The target is an aminopeptidase from Bacilli.

Target sequence: MTSTKKNESISEAALIKYANLAVQIGVNVQKNQLVIVHSDLEHAEFARFVQKAAYKAGASNVVMDWTDEETTKQQLVYATVETIAEFPEWKILRHKAWINQGAAFIRIISETPGIYNTVPSNRMSLLQKTPRKYLNFYYEKTRSYEIRWNLVVVPSFTWATTLFPTFNKEEAVSKLWGMILKGARADGEHPFNDCKFMIKTWKLGKIF

Starting nanobody, numbered sequentially along the chain: EVQLVESGGGLVQAGGSLRLSCVASGIDIDGRSMAWYRQPPGNERDWVATIFYLLLLYADSVKGRFTVSRDNAKNTLYLQMNSLEPEDTATYYCWDFKLGIWGQGTLVTVSS

The two are predicted to dock like this:
């Protein structure tokens, strides 16, 4: 028996709905607005749905800012502490430029359990602290809602199988998708109405 | 030297409530995916709840009864457990996904 297709555990229609929620409700993209999409390479297919949704909503441009946790791990293991603690000026300047252009920010996030389990704690601390030190001006604006931003959670195989170890991989990913979409109010018949309520609730609860 | 230290367990009557705490040191919990697991006597660890920014995920067995939260200023993860049942008896563990680190656990015993 040939292997069955394993591209997605949820429908393309549901992915499109989720991408539209991130764009239209999460950051409320405006006509001619610059949009920045941060995504790990593992999630590139969903990130492209988000890009398409942003252009359809009238974005003037959509800048894809890619990361790769596997290459981050290699830097944490093999680079010097000095290199890990660096934050190049061009990264600071691009954030300032994006903010000055009135950009909206969409960050696609997931978990990769255990990926940093062999990394020394001082190096992990530097990875966490360095962007906070040099991009504080950006993070202050996100906390004050002076810029439009949204975090969009997607599953990974490793995350799903860690949560549901007795499920096969496809069942685990499907279950995690269902939980994520339900938590984002994206699985209902009228997700925009549900999402508007959830975004308001998030603002009221953001004191956390 | 990242450490996770759980506390707040104890003996409680069925229908009662407890709040568990997990204090982290050596890492800032803000923005991290963290979870509560539990290990019933003689069984494997089961996932209970996950917190990742504002996204809260719960196992079906605890949904509606348990609430996960965190206080970034205190670097502490919480699990509020309401309407406790004897089946909730377990050692509860705090977990950081990316580091793969467990706390020492705190025992919760629910009597009928």

All structures and binding changes here are computed predictions, not measurements.

## Design 1: CDR1 and CDR3

How does predicted affinity respond to D30I, S33A, K98L and G100K? The binder's Asp30 hydrogen-bonds to target Arg132, Ser33 meets Glu111, Lys98 forms salt bridges with Glu69 and Glu111, and Gly100 grazes Gly114.

It falls sharply. The binder shifts, Ile30 meets target Trp202, Ala33 makes only faint contact, and Leu98 lies against Arg107. Lys100 pairs with Glu69, but losing Lys98's backbone hydrogen bonds to Ile115 and Tyr116 may outweigh that.

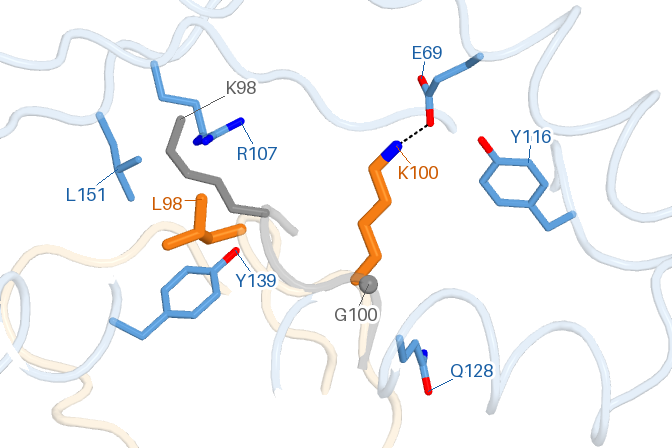
K98L and G100K near target Glu69, Arg107 and Gln128, with the old binder overlaid on the new pose (old side chains gray, new orange, target blue). Dashes in these pictures mark polar contacts in a single prediction; some don't hold up in repeat predictions, and the text doesn't count them.

## Design 2: positions 55 and 97

The binder's Leu55 rests on target Val153, and Phe97 on Pro113 and Trp159. Is the L55T, F97L design predicted to bind less well than the parent sequence?

No, about as well. Thr55 only brushes Val153. Leu97 trades Trp159 for Glu111 but keeps Pro113 and a backbone hydrogen bond to Gly114, which may be enough.

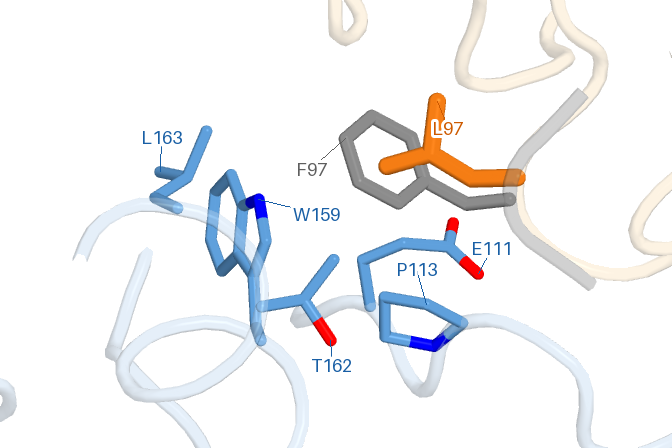
F97L beside target Glu111, Pro113 and Trp159.

## Design 3: positions 52 and 54

Suppose F52G and L54A replace the binder's Phe52, which touches target Ile109 and Val153, and Leu54, which touches Trp202. Would predicted binding be poorer?

Yes, poorer. Ala54 finds target Leu151, but Gly52 has no lasting contact. Leaving the hydrophobic patch at Ile109 and Val153 less covered is a plausible cost.

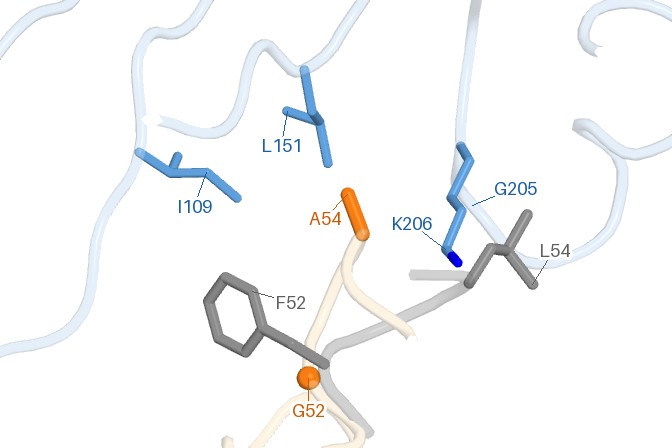
F52G and L54A near target Ile109 and Leu151, with the old binder overlaid on the new pose.

## Design 4: all three loops

What happens to predicted affinity with S33K, L55M, Y58D and F97I? The binder's Ser33 meets target Glu111, Leu55 meets Val153, Tyr58 skims Met179, and Phe97 contacts Pro113 and Trp159.

It falls. Lys33 lies against Glu111 and Trp159, Met55 adds Ala184, Asp58 stays marginal, and Ile97 gives up Trp159 for Glu111. Lysine may be too bulky here, and it gains no salt bridge, but no change is isolated.

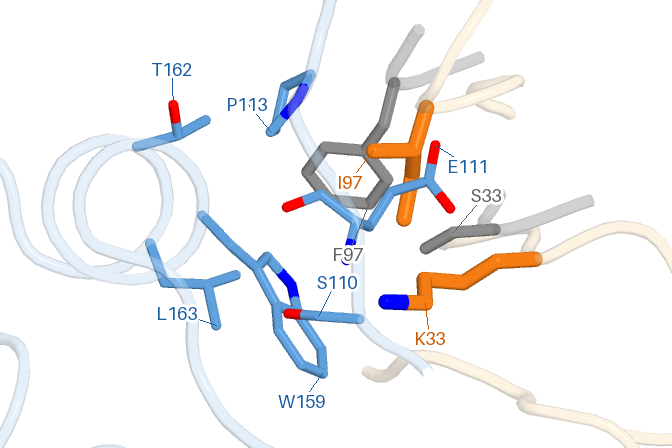
S33K and F97I near target Glu111, Pro113 and Trp159.

## Design 5: position 30

The binder's Asp30 makes a backbone hydrogen bond with target Arg132. Does D30E weaken predicted binding?

No, it stays about level. Glu30 keeps that bond and adds one to Gln128, while binder Leu54 leaves Trp202. Either acid seems to suit this spot beside an arginine.

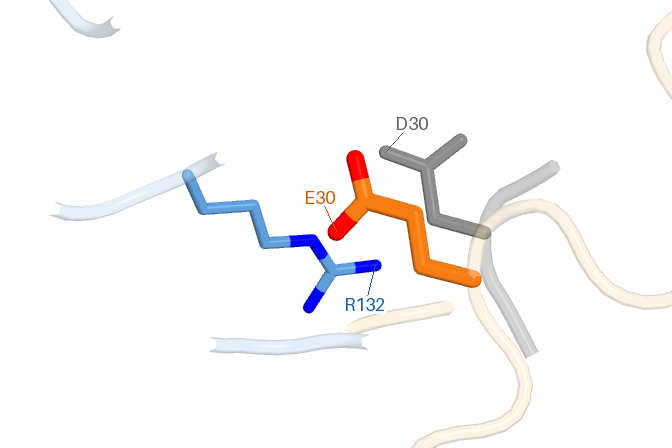
D30E beside target Arg132.

## Design 6: positions 33, 55, 58 and 99

Would S33D, L55I, Y58F and L99Q make a poorer binder in the model? In the parent sequence, these positions touch target Glu111, Val153, Met179 (faintly) and Met124, respectively.

Yes, a much poorer one. The pose moves: Ile55 adds Met198, Phe58 loses touch, and Gln99 keeps only glancing contacts. Asp33 puts negative charge beside target Glu111, so repulsion probably contributes.

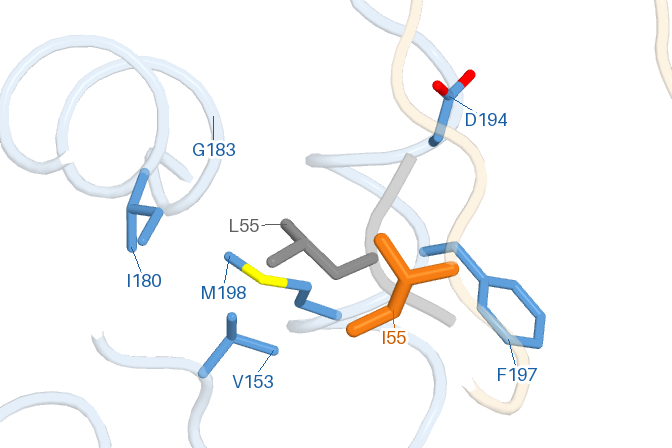
L55I near target Val153 and Met198.

## Design 7: positions 55 and 57

The binder's Leu55 contacts target Val153, and Leu57 contacts Met179. Where do L55F and L57Q take predicted affinity?

It drops steeply. Phe55 turns to target Phe197, and the binder's grip on Met124, Trp202 and Ile115 loosens. Gln57 still meets Met179, but a polar amide may fit that greasy surface poorly.

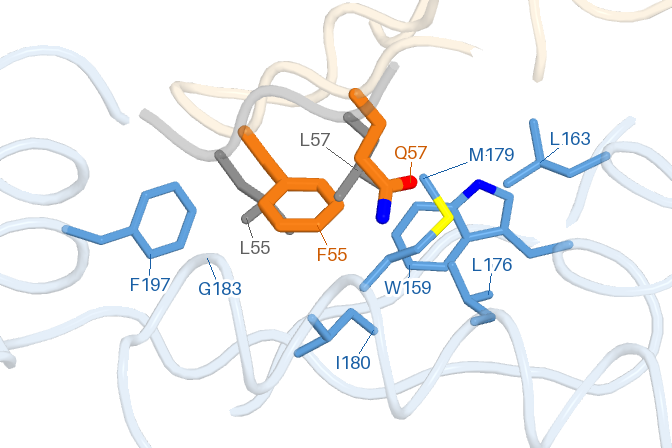
L55F and L57Q near target Met179 and Phe197.

## Design 8: position 28

Is D28L predicted to bind less well than the parent sequence, whose Asp28 has a salt bridge to target Arg132 and a backbone hydrogen bond with Gln128?

No, about equally well. Leu28 keeps the hydrogen bond and leans against Gln128, perhaps offsetting the lost salt bridge.

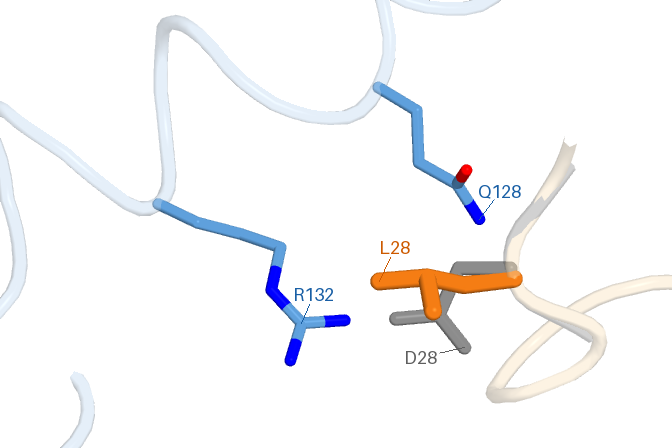
D28L beside target Gln128 and Arg132.

## Design 9: positions 28, 52, 54 and 98

Suppose D28I, F52L, L54I and K98S come together. The binder's Asp28 pairs with target Arg132, Phe52 covers Ile109 and Val153, Leu54 meets Trp202, and Lys98 bridges Glu69 and Glu111. Would predicted binding suffer?

No, it is much as before. Ile28 meets Lys129, Leu52 moves to Glu111 and Trp159, and Ile54 grazes Phe197. Ser98 loses the salt bridges but retains the backbone bonds to Ile115 and Tyr116, suggesting these matter more than the charge.

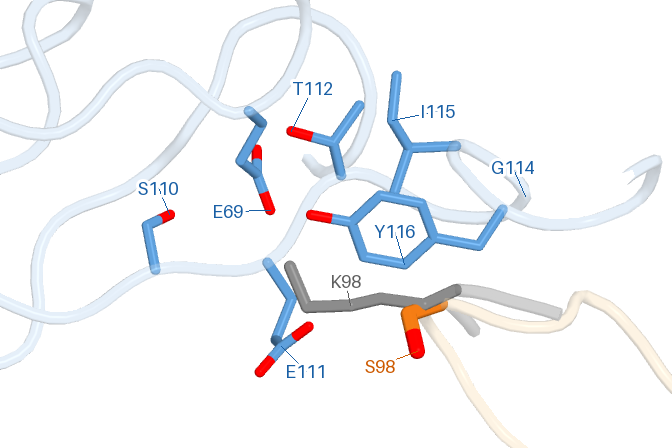
K98S near target Glu111, Ile115 and Tyr116.

## Design 10: position 28 again

What does D28I alone do to predicted affinity, given binder Asp28's links to target Gln128 and Arg132?

It holds steady. Like leucine, Ile28 rests against Gln128 and preserves the backbone bond, so the acid appears dispensable.

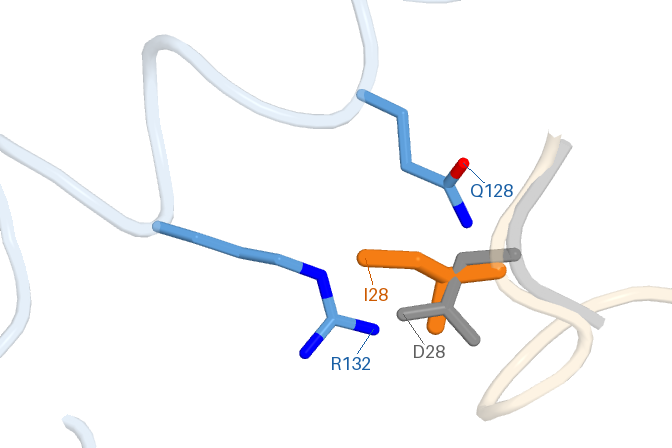
D28I beside target Gln128 and Arg132.

## Design 11: positions 28, 53, 57 and 97

Do D28E, Y53F, L57N and F97R lower predicted binding? The binder's Asp28 pairs with target Arg132, Tyr53 covers Ile109 and Leu151, Leu57 meets Met179, and Phe97 sits against Pro113 and Trp159.

Yes, greatly. The binder cannot be placed reliably, so contacts offer no explanation. Polar Asn57 and charged Arg97 are suspects, since both replace residues facing hydrophobic surfaces.

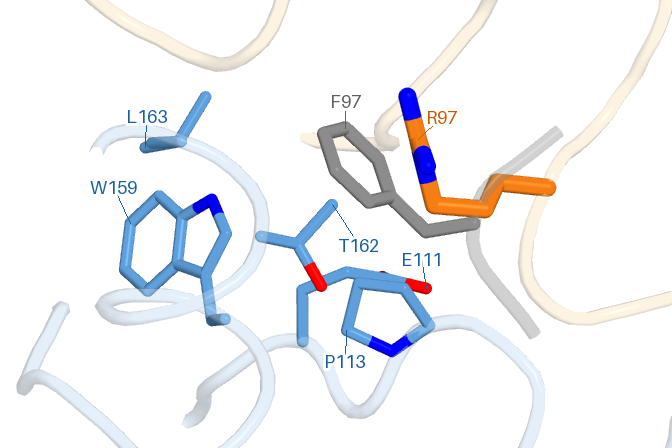
F97R with target Glu111, Pro113 and Trp159.

## Design 12: position 33

Suppose S33A alone replaces the binder's Ser33, which lies against target Glu111. Would the design be a poorer predicted binder?

No, a better one, and it becomes the parent sequence. Ala33 still meets Glu111, and some contacts elsewhere disappear, so the contacts do not explain the gain. A small side chain with no hydroxyl to bury may fit more easily. Design 1's decline thus probably stems from its other changes or their combination.

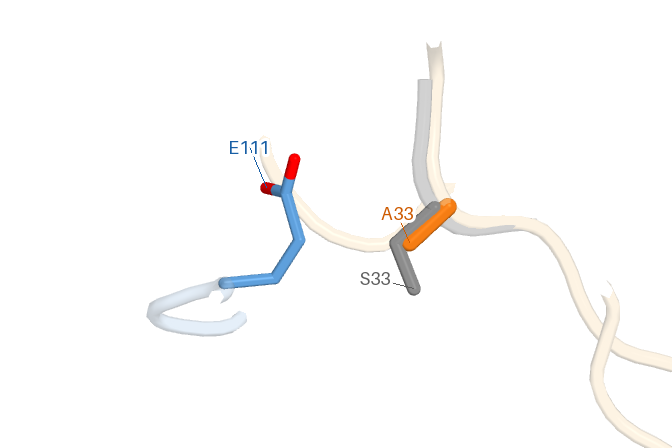
S33A beside target Glu111.

## Design 13: position 99

The binder's Leu99 rests on target Met124. How does L99G affect predicted affinity?

It hardly moves. Gly99 merely brushes target Asn117, suggesting that leucine's contact with Met124 contributes little. Leu99 stays.

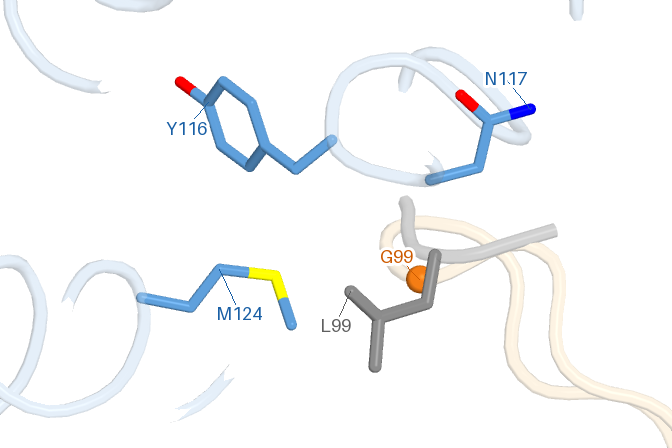
L99G near target Asn117 and Met124.

## Design 14: CDR2

In the parent sequence, Phe52 now touches target Ile109, Ser110, Glu111, Val153 and Trp159, while Leu54 has no stable partner. Is the F52I, L54A design predicted to bind less well?

No, it is predicted to bind better, and both changes carry forward. Ile52 keeps most of those contacts, and Ala54 reaches target Lys206. Design 3 also has Ala54, so its decline likely reflects glycine's inability to fill this patch.

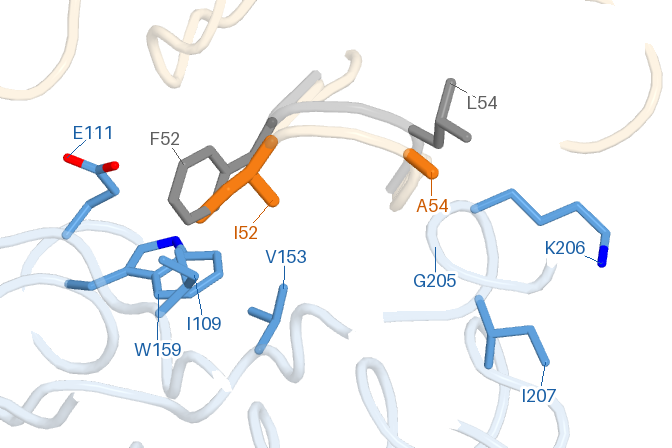
F52I and L54A near target Ile109, Val153 and Lys206.

## Design 15: positions 28, 34, 55 and 98

Would D28I, M34I, L55F and K98R leave a poorer predicted binder? The binder's Asp28 pairs with target Arg132, Met34 has no steady contact, Leu55 touches Val153, Ile180 and Gly183, and Lys98 bridges Glu69 and Glu111.

No, a better one, and all four changes are kept. Ile28 lies along Gln128 and Arg132, while Ile34 remains out of contact. Arg98 preserves the salt bridges and backbone bonds, adding a hydrogen bond to Ser110's backbone. Phe55 extends to Ala184, so design 7's drop may reflect Gln57 or the different surrounding sequence. The added contacts plausibly help, though no single change can claim the gain.

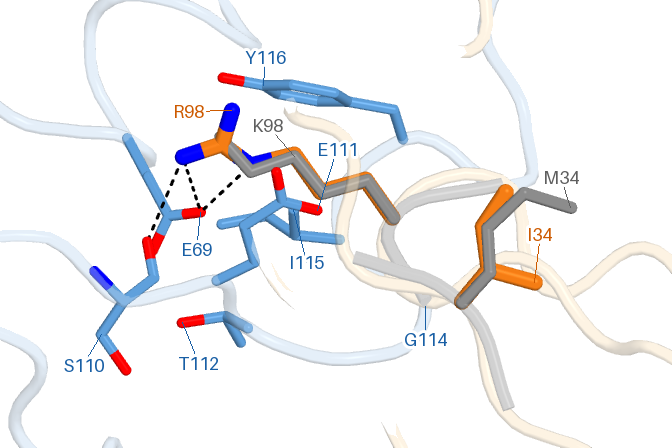
K98R and M34I, with target Glu69, Ser110 and Glu111.

## What the predictions favor

Design 15 is the best overall, with a confidently modelled interface and far better predicted binding than the start. It carries D28I, S33A, M34I, F52I, L54A, L55F and K98R.

Final sequence: EVQLVESGGGLVQAGGSLRLSCVASGIIIDGRAIAWYRQPPGNERDWVATIIYAFLLYADSVKGRFTVSRDNAKNTLYLQMNSLEPEDTATYYCWDFRLGIWGQGTLVTVSS

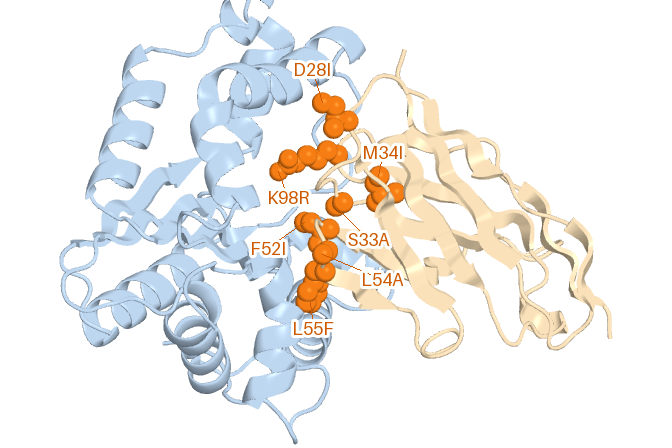
The final complex, with the target pale blue, the binder pale orange and changed side chains as orange spheres.

The predictions favor a CDR3 whose backbone, at binder positions 97 and 98, hydrogen-bonds to the target loop from Gly114 to Tyr116. Position 97 suits phenylalanine or leucine against Pro113. Arginine at 98 complements Glu69 and Glu111, although serine is tolerated in one combination.

In CDR2, they favor Ile52, Tyr53, Phe55 and Leu57 covering the largely hydrophobic target surface of Ile109, Leu151, Val153, Trp159, Met179 and Ile180. In CDR1, alanine suits position 33 beside Glu111, position 30 accepts either acid near Arg132, and position 28 can be acidic or aliphatic. Positions 54 and 99 can be small.

The changes to avoid, though seen only in combinations, are charge at 33, glycine at 52, polar residues at 57, arginine at 97, and any set that pulls CDR3 off its backbone pairing.